Side-chain substitutions in a minibinder against a beta flower domain protein

The target is a 4-fold beta flower domain-containing protein, possibly just one domain of it. Its site consists mostly of hydrophobic loop residues, with positively charged side chains on the adjoining strands.

Target sequence: MVEYIFKTNGIYFGFIHDNSLFSRDGIYLGWIETRFVWDSNGHFRGEIKEFGGYKFILRNMFLFPPLPKIPSVRPPSPPIPPPVSNIPPIIIPVGFKDAFNGN

Starting minibinder, 81 residues: NKKLDKKLEKNFDKKSIISVQAAKSLVDKNGKLDEERYDELEKRIKDLLKEAREKGESEEAENQLKKALRELKLAKKIVNQ

Folding the sequences together gives this model.
């Protein structure tokens, strides 16, 4: 099952397939353990948060990240899902920021 | 550490901007203030406040970040008691 991820500015960012995170173009970005997101180099990025039925990957700037992990085995590239429409920008609680830069 | 944890839990609730988890993270293994973490979190809050002012974010967001800074100082005071 595919989960779509948005940036707080409302732009479609990428998708999760089998606990792996990919850009909208299918570039491997990292993996998911529970709700925690780790990048392809094994560094903690943030958490999956849901607002208004949409999912975001956010970093809580008031918390200290866990130590880096050994990177997961890179998964096979999945079929790229159909793109989804952007959404309106959202207001998030203070102290949270998008975990991935870009866009 | 059990007495300190309870003190922090009493002073940080669901209305606090920083979490009780964040406050507890400021306590080192010896039950003393982790000065490096305190300074880093203070810098993060001050940087967020500067950014909010530069981007013209709402007065509410600015007030919440100022409250976070007061809460950080409260945590330090509690740990150092």
């Amino acid at each position: 099952m595919v989960e779509y991820i948005f940036k707080t500015n409302g732009i479609y960012f990428g998708f999760i397939h089998d606990n792996s995170l990919f850009s909208r173009d299918g570039i491997y970005l990292g993996w998911i353990e529970t709700r925690f997101v780790w990048d392809s180099n094994g560094h903690f990025r943030g958490e999956i948060k849901e607002f208004g039925g949409y999912k975001f990957i956010l970093r809580n700037m008031f918390l200290f990240p866990p130590l880096p992990k050994i990177p997961s085995v890179r998964p096979p590239s999945p079929p790229i899902p159909p793109p989804v429409s952007n959404i309106p920008p959202i207001i998030i609680p203070v102290g949270f920021k998008d975990a991935f830069n870009g866009n | 550490n059990k007495k300190l944890d309870k003190k922090l839990e009493k002073n940080f609730d669901k209305k606090s901007i920083i979490s009780v988890q964040a406050a507890k993270s400021l306590v080192d293994k010896n039950g003393k203030l982790d000065e490096e973490r305190y300074d880093e979190l203070e810098k993060r809050i001050k940087d967020l406040l500067k950014e909010a002012r530069e981007k013209g974010e709402s007065e509410e967001a600015e007030n919440q970040l100022k409250k976070a800074l007061r809460e950080l100082k409260l945590a330090k005071k509690i740990v150092n008691q």

At the start, binder Ile17, Ile18, Leu41 and Ile45 gather around target Phe62. Binder helix 2 meets target Leu63, helix 3 reaches target Phe64 and Lys97, and helix 4 covers target Val94. Each step alters the template, meaning the best design so far, and is compared with it. All structures and binding effects here are computed, and only experiments could confirm them.

1. R37N, L41F, R44Y and E51D together give a far poorer predicted binder. In the template, Arg37 and Arg44 lie against target Phe64, Leu41 meets target Phe62, and Glu51 forms a salt bridge with target Lys97. Arg44 also hydrogen-bonds to the target backbone at Met61 and Leu63, which tyrosine is unlikely to reproduce. The variant has no reliable pose, however, and no single substitution can be blamed.

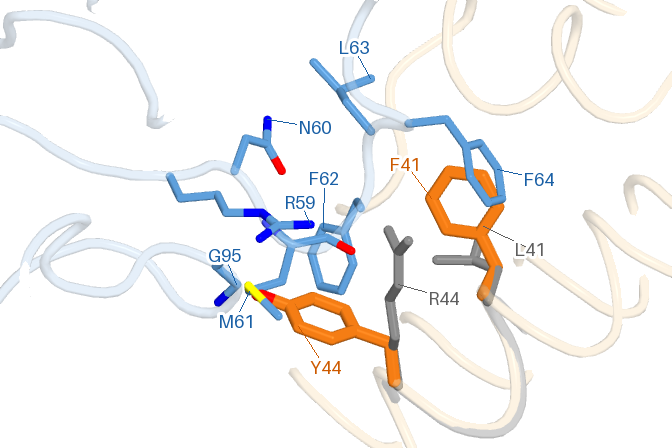
R44Y and L41F overlaid on the template pose near target Met61, Phe62 and Phe64, with old side chains gray, new ones orange and target residues blue. The close-ups each come from a single predicted structure, whose polar contacts are dashed; the text goes by what most predictions agree on, which may be fewer bonds.

2. I17M, S25N, E51F and A68D are predicted to be very damaging, and the binder's placement becomes uncertain. Phenylalanine cannot keep the salt bridge to target Lys97. Binder Ile17 contacts target Phe62 and binder Ala68 grazes it, so a more flexible chain and a carboxylate beside that ring may also be costly.

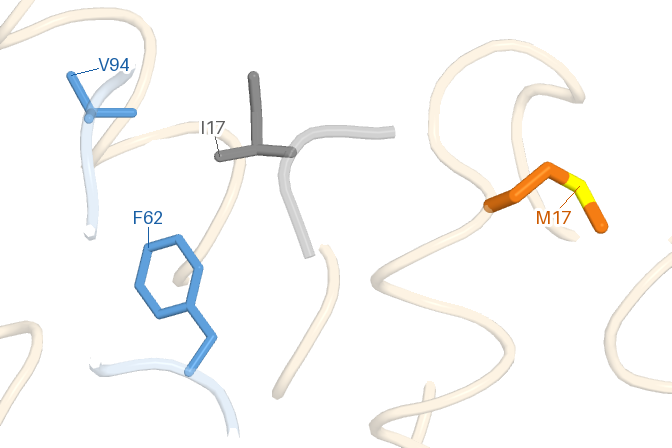
I17M on the template pose, with target Phe62 and Val94.

3. A61S is predicted to be tolerated, with essentially no change, and the template stays. Both alanine and serine only brush target Val94 from helix 4, consistent with their similar size.

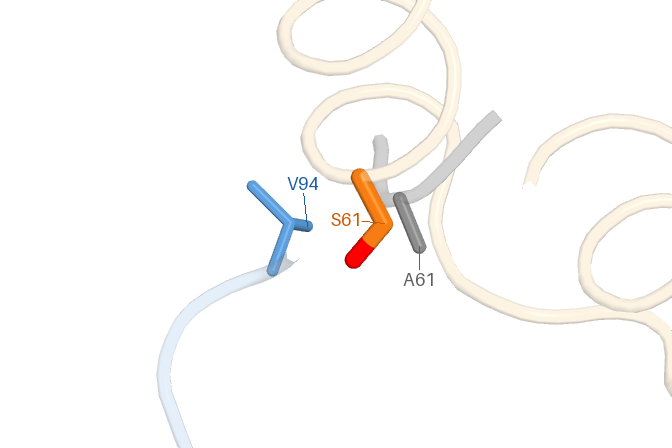
A61S beside target Val94.

4. With R37W, the design is expected to be a much weaker binder. Binder Arg37 rests against target Phe64, whereas the tryptophan variant finds no convincing pose. An aromatic pair might seem attractive, but the rigid indole probably fits less easily than arginine's flexible chain.

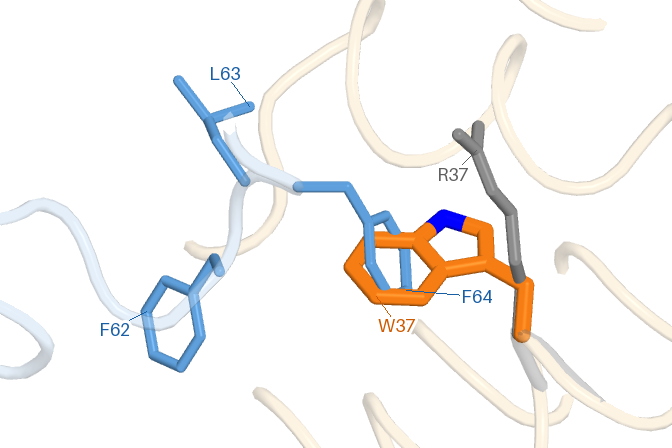
R37W on the template pose, near target Phe62, Leu63 and Phe64.

5. Combining R37M, L41R, E51Q and A61G yields a much poorer predicted binder, with no dependable model of the complex. L41R brings charge into the hydrophobic cluster around target Phe62, and E51Q neutralizes the partner of target Lys97. Either could hurt, as could the changes beside target Phe64 and Val94.

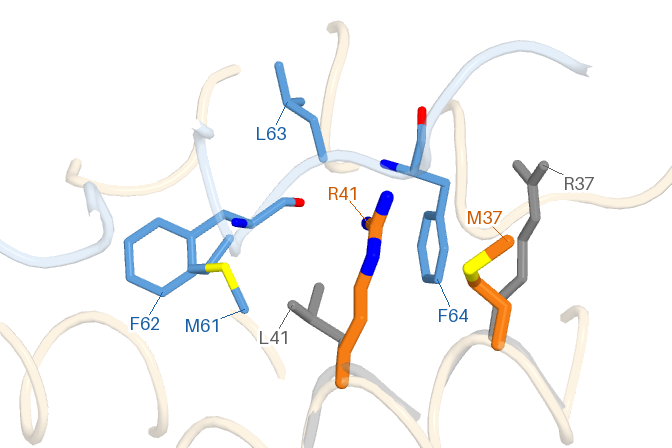
L41R and R37M on the template pose, with target Phe62 and Phe64.

6. A61L is predicted to be severely damaging. The light touch of binder Ala61 on target Val94 gives way to an unresolved interface. Since serine is tolerated here, the likely problem is lack of room for leucine.

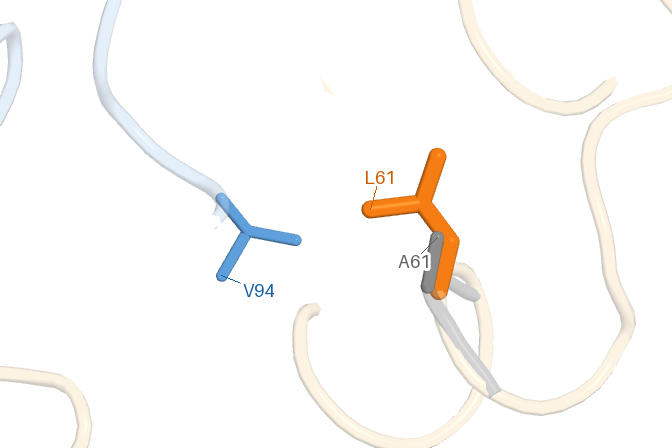
A61L on the template pose, next to target Val94.

7. The variant carrying I18F, R37L, A61E and Q64V is expected to be a far weaker binder. The original residues meet target Phe62, Phe64 and Val94, and their replacements cannot be placed reliably. Glutamate at binder position 61 fits the suspected size limit, although this step does not isolate it.

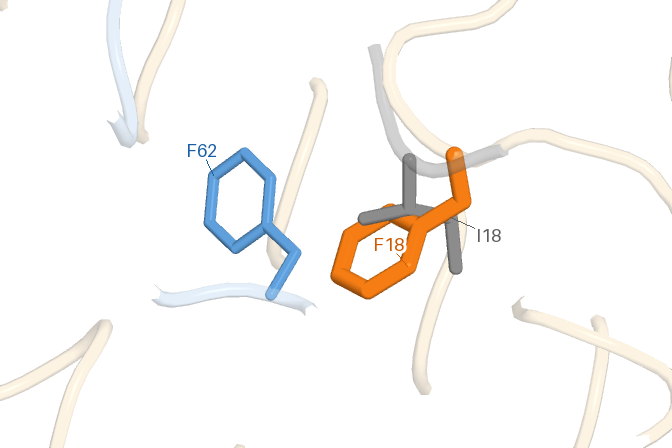
I18F on the template pose, beside target Phe62.

8. Q21Y, L41F, A61G and L65V make a far poorer predicted binder, whose contacts are uncertain. In the template, Gln21 lies on target Leu63, Leu41 on target Phe62 and Leu65 on target Val94. The new rings may crowd the target loop, while glycine and valine, both weaker helix formers, may loosen helix 4.

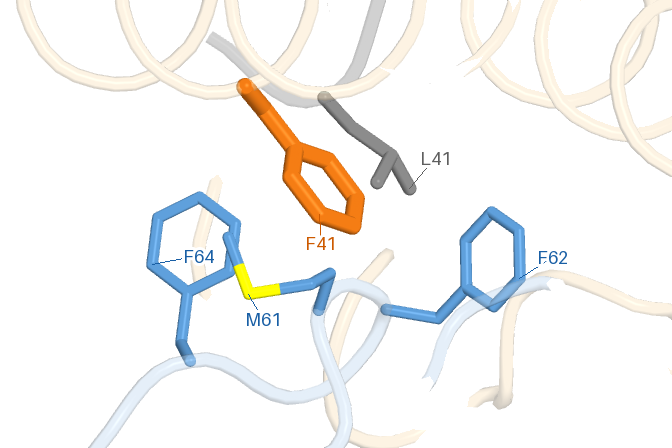
L41F with target Met61, Phe62 and Phe64.

9. A22L, L41G, R44M and E51D are predicted to be highly damaging as a set. No clear pose emerges, but glycine has no side chain to offer target Phe62, and methionine cannot donate arginine's hydrogen bonds. The step also enlarges binder Ala22, close to target Phe62 and Leu63, and shortens the acid that reaches target Lys97.

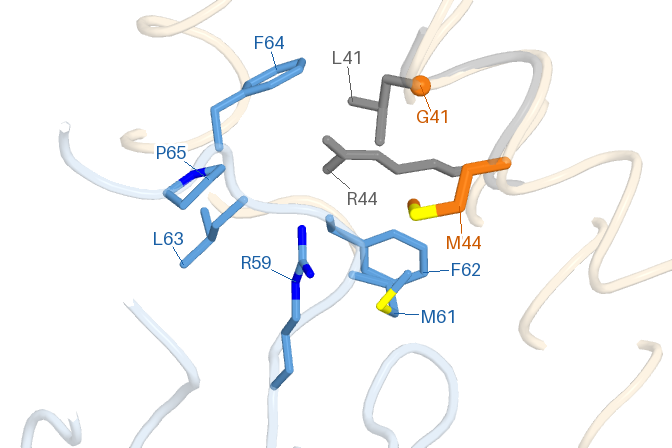
R44M and L41G on the template pose, along target Met61 to Phe64.

10. After S25G, L48V, E51S and Q64S, a much weaker binder is expected. All these side chains shrink, and the model cannot settle on a complex. Plausible losses include the salt bridge, the contact of binder Gln64 with target Val94, and the loose fit of binder Leu48 among target Met61, Phe62, Gly95 and Lys97.

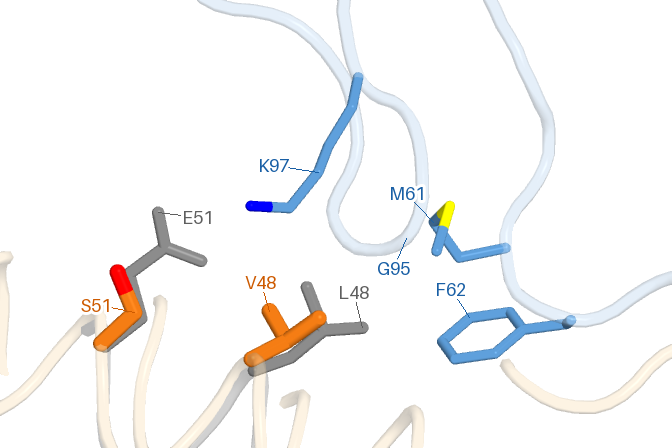
L48V and E51S on the template pose, near target Met61, Phe62 and Lys97.

11. Q21M, A22V, E40Q and R44Q produce a much poorer predicted binder with no trustworthy pose. Binder Glu40 and Arg44 both lean on target Phe64 in the template. Arg44 also sits near the like charge of target Arg59, but any relief from removing that repulsion is apparently outweighed.

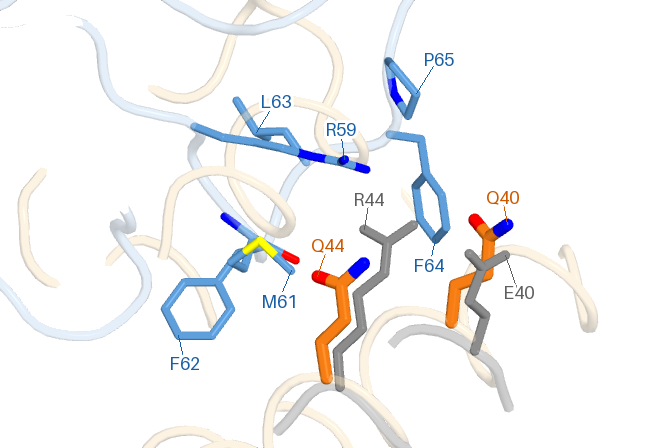
R44Q and E40Q on the template pose, with target Arg59, Met61, Leu63 and Phe64.

12. S25T is predicted to be damaging. Serine and threonine alike just skim target Phe64 from helix 2, so the contacts do not explain the loss. Threonine's branched side chain may suit the helix less well.

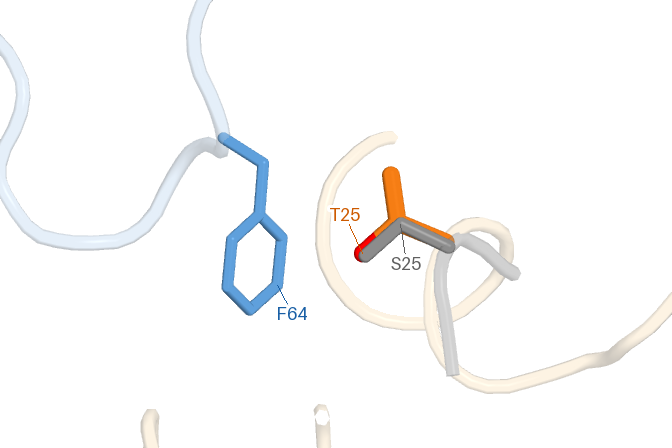
S25T beside target Phe64.

13. I18L gives a better predicted binder and becomes the template. This binder loop residue sits against target Phe62 before and after. Leucine keeps the same hydrophobic volume but branches farther from the backbone, which may let it fit the ring more comfortably.

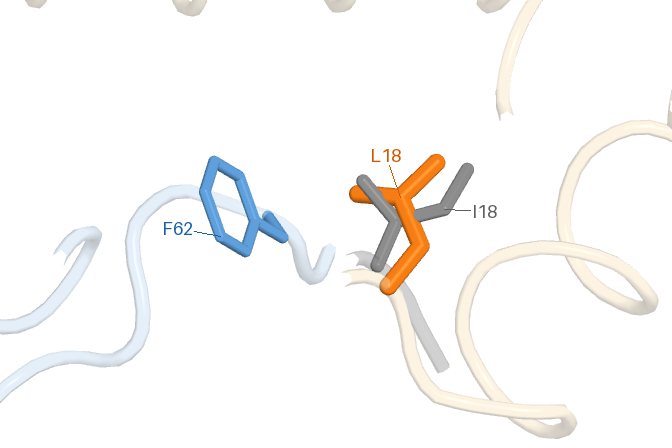
I18L beside target Phe62.

14. Adding S19A, R37K, L48A and A61E is predicted to be very damaging, and leaves the binding mode undefined. Binder Ser19 has only a marginal contact with target Leu63. The other substitutions alter a partner of target Phe64, cut back the leucine near target Phe62 and put a larger, charged residue by target Val94; any might contribute.

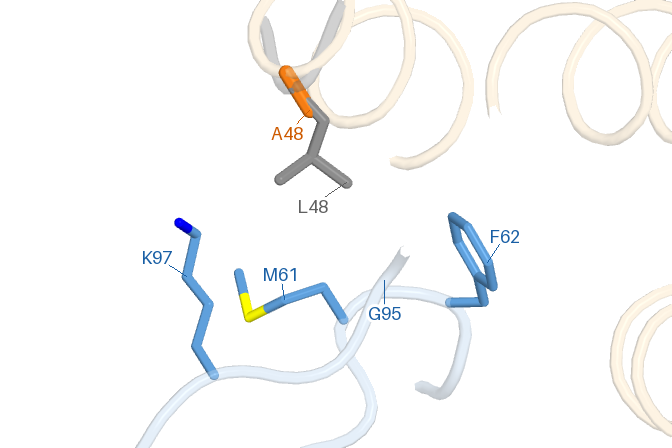
L48A on the template pose, with target Met61, Phe62, Gly95 and Lys97.

15. N1S, D13G, Q21K and L69Q are predicted to be advantageous, and all join I18L in the template. Of these binder positions, only 21 contacts the target steadily, with lysine lying against target Leu63 as glutamine does. Its longer hydrocarbon stretch may suit that leucine, but the gain could equally come from effects of the other substitutions on the binder's fold.

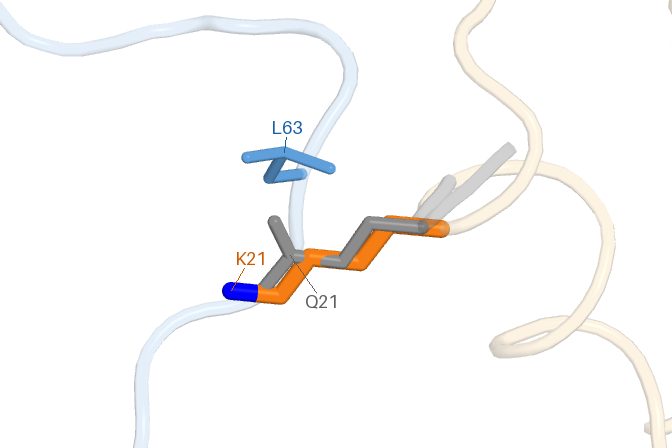
Q21K beside target Leu63.

16. R44T is expected to give a far weaker binder. In the current template, Arg44 lies against target Met61 and Phe64 and hydrogen-bonds to the target backbone at Met61 and Leu63. The variant cannot be placed with confidence, probably because threonine is too short to do either job.

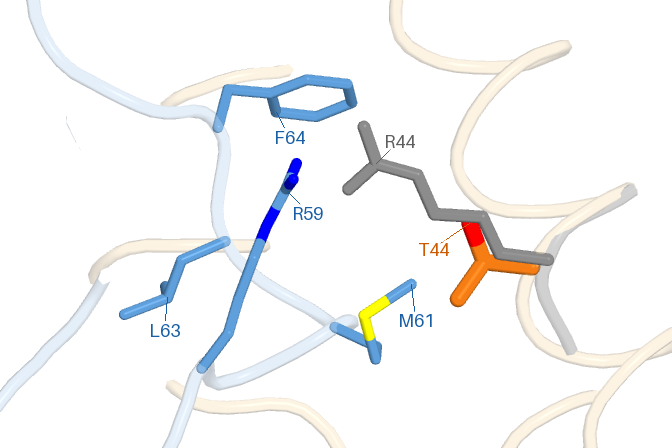
R44T on the template pose, with target Arg59, Met61, Leu63 and Phe64.

17. L48A alone makes a much poorer predicted binder, with an uncertain pose. Binder Leu48, only lightly engaged in earlier templates, rests fully against target Phe62 in this one. Alanine probably leaves a gap beside the ring and may also weaken the binder's own core.

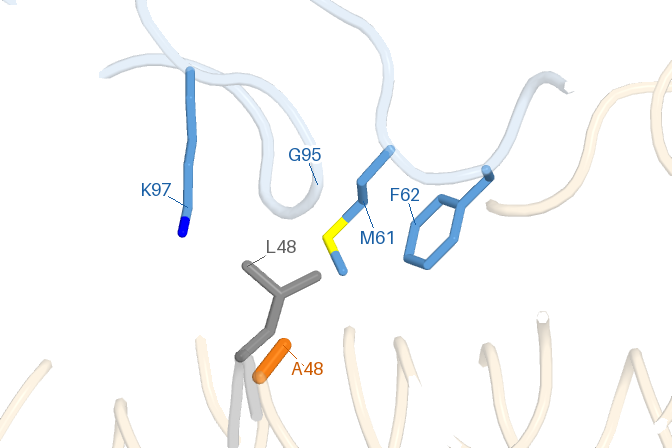
L48A with target Met61, Phe62, Gly95 and Lys97.

The best design is the template from step 15, carrying N1S, D13G, I18L, Q21K and L69Q. It is a far better predicted binder than the start, and its interface is modelled with confidence.

Final sequence: SKKLDKKLEKNFGKKSILSVKAAKSLVDKNGKLDEERYDELEKRIKDLLKEAREKGESEEAENQLKKAQRELKLAKKIVNQ

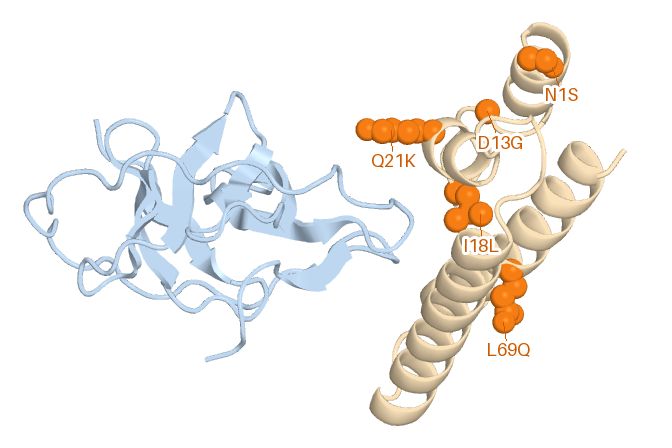
The whole final complex, with the target pale blue, the binder pale orange and side chains that differ from the start as orange spheres.

For this target, the predictions favor an aliphatic pocket around target Phe62, built from binder Ile17, Leu18, Ala22, Leu41, Ile45 and Leu48. Single substitutions support leucine over isoleucine at 18 and over alanine at 48. They also support arginine over tryptophan at binder position 37, against target Phe64, and over threonine at 44, where a long hydrogen-bond donor reaches the target backbone.

Around that core, the favored design sets Lys21 on target Leu63, Glu40 on target Phe64, Gln64 and Leu65 on target Val94, and Glu51 opposite target Lys97, though none of these is tested alone. The predictions favor keeping binder position 61 small and avoiding threonine at 25. They also argue against putting charges, aromatic rings or glycine in the pocket, although that evidence comes only from combined substitutions.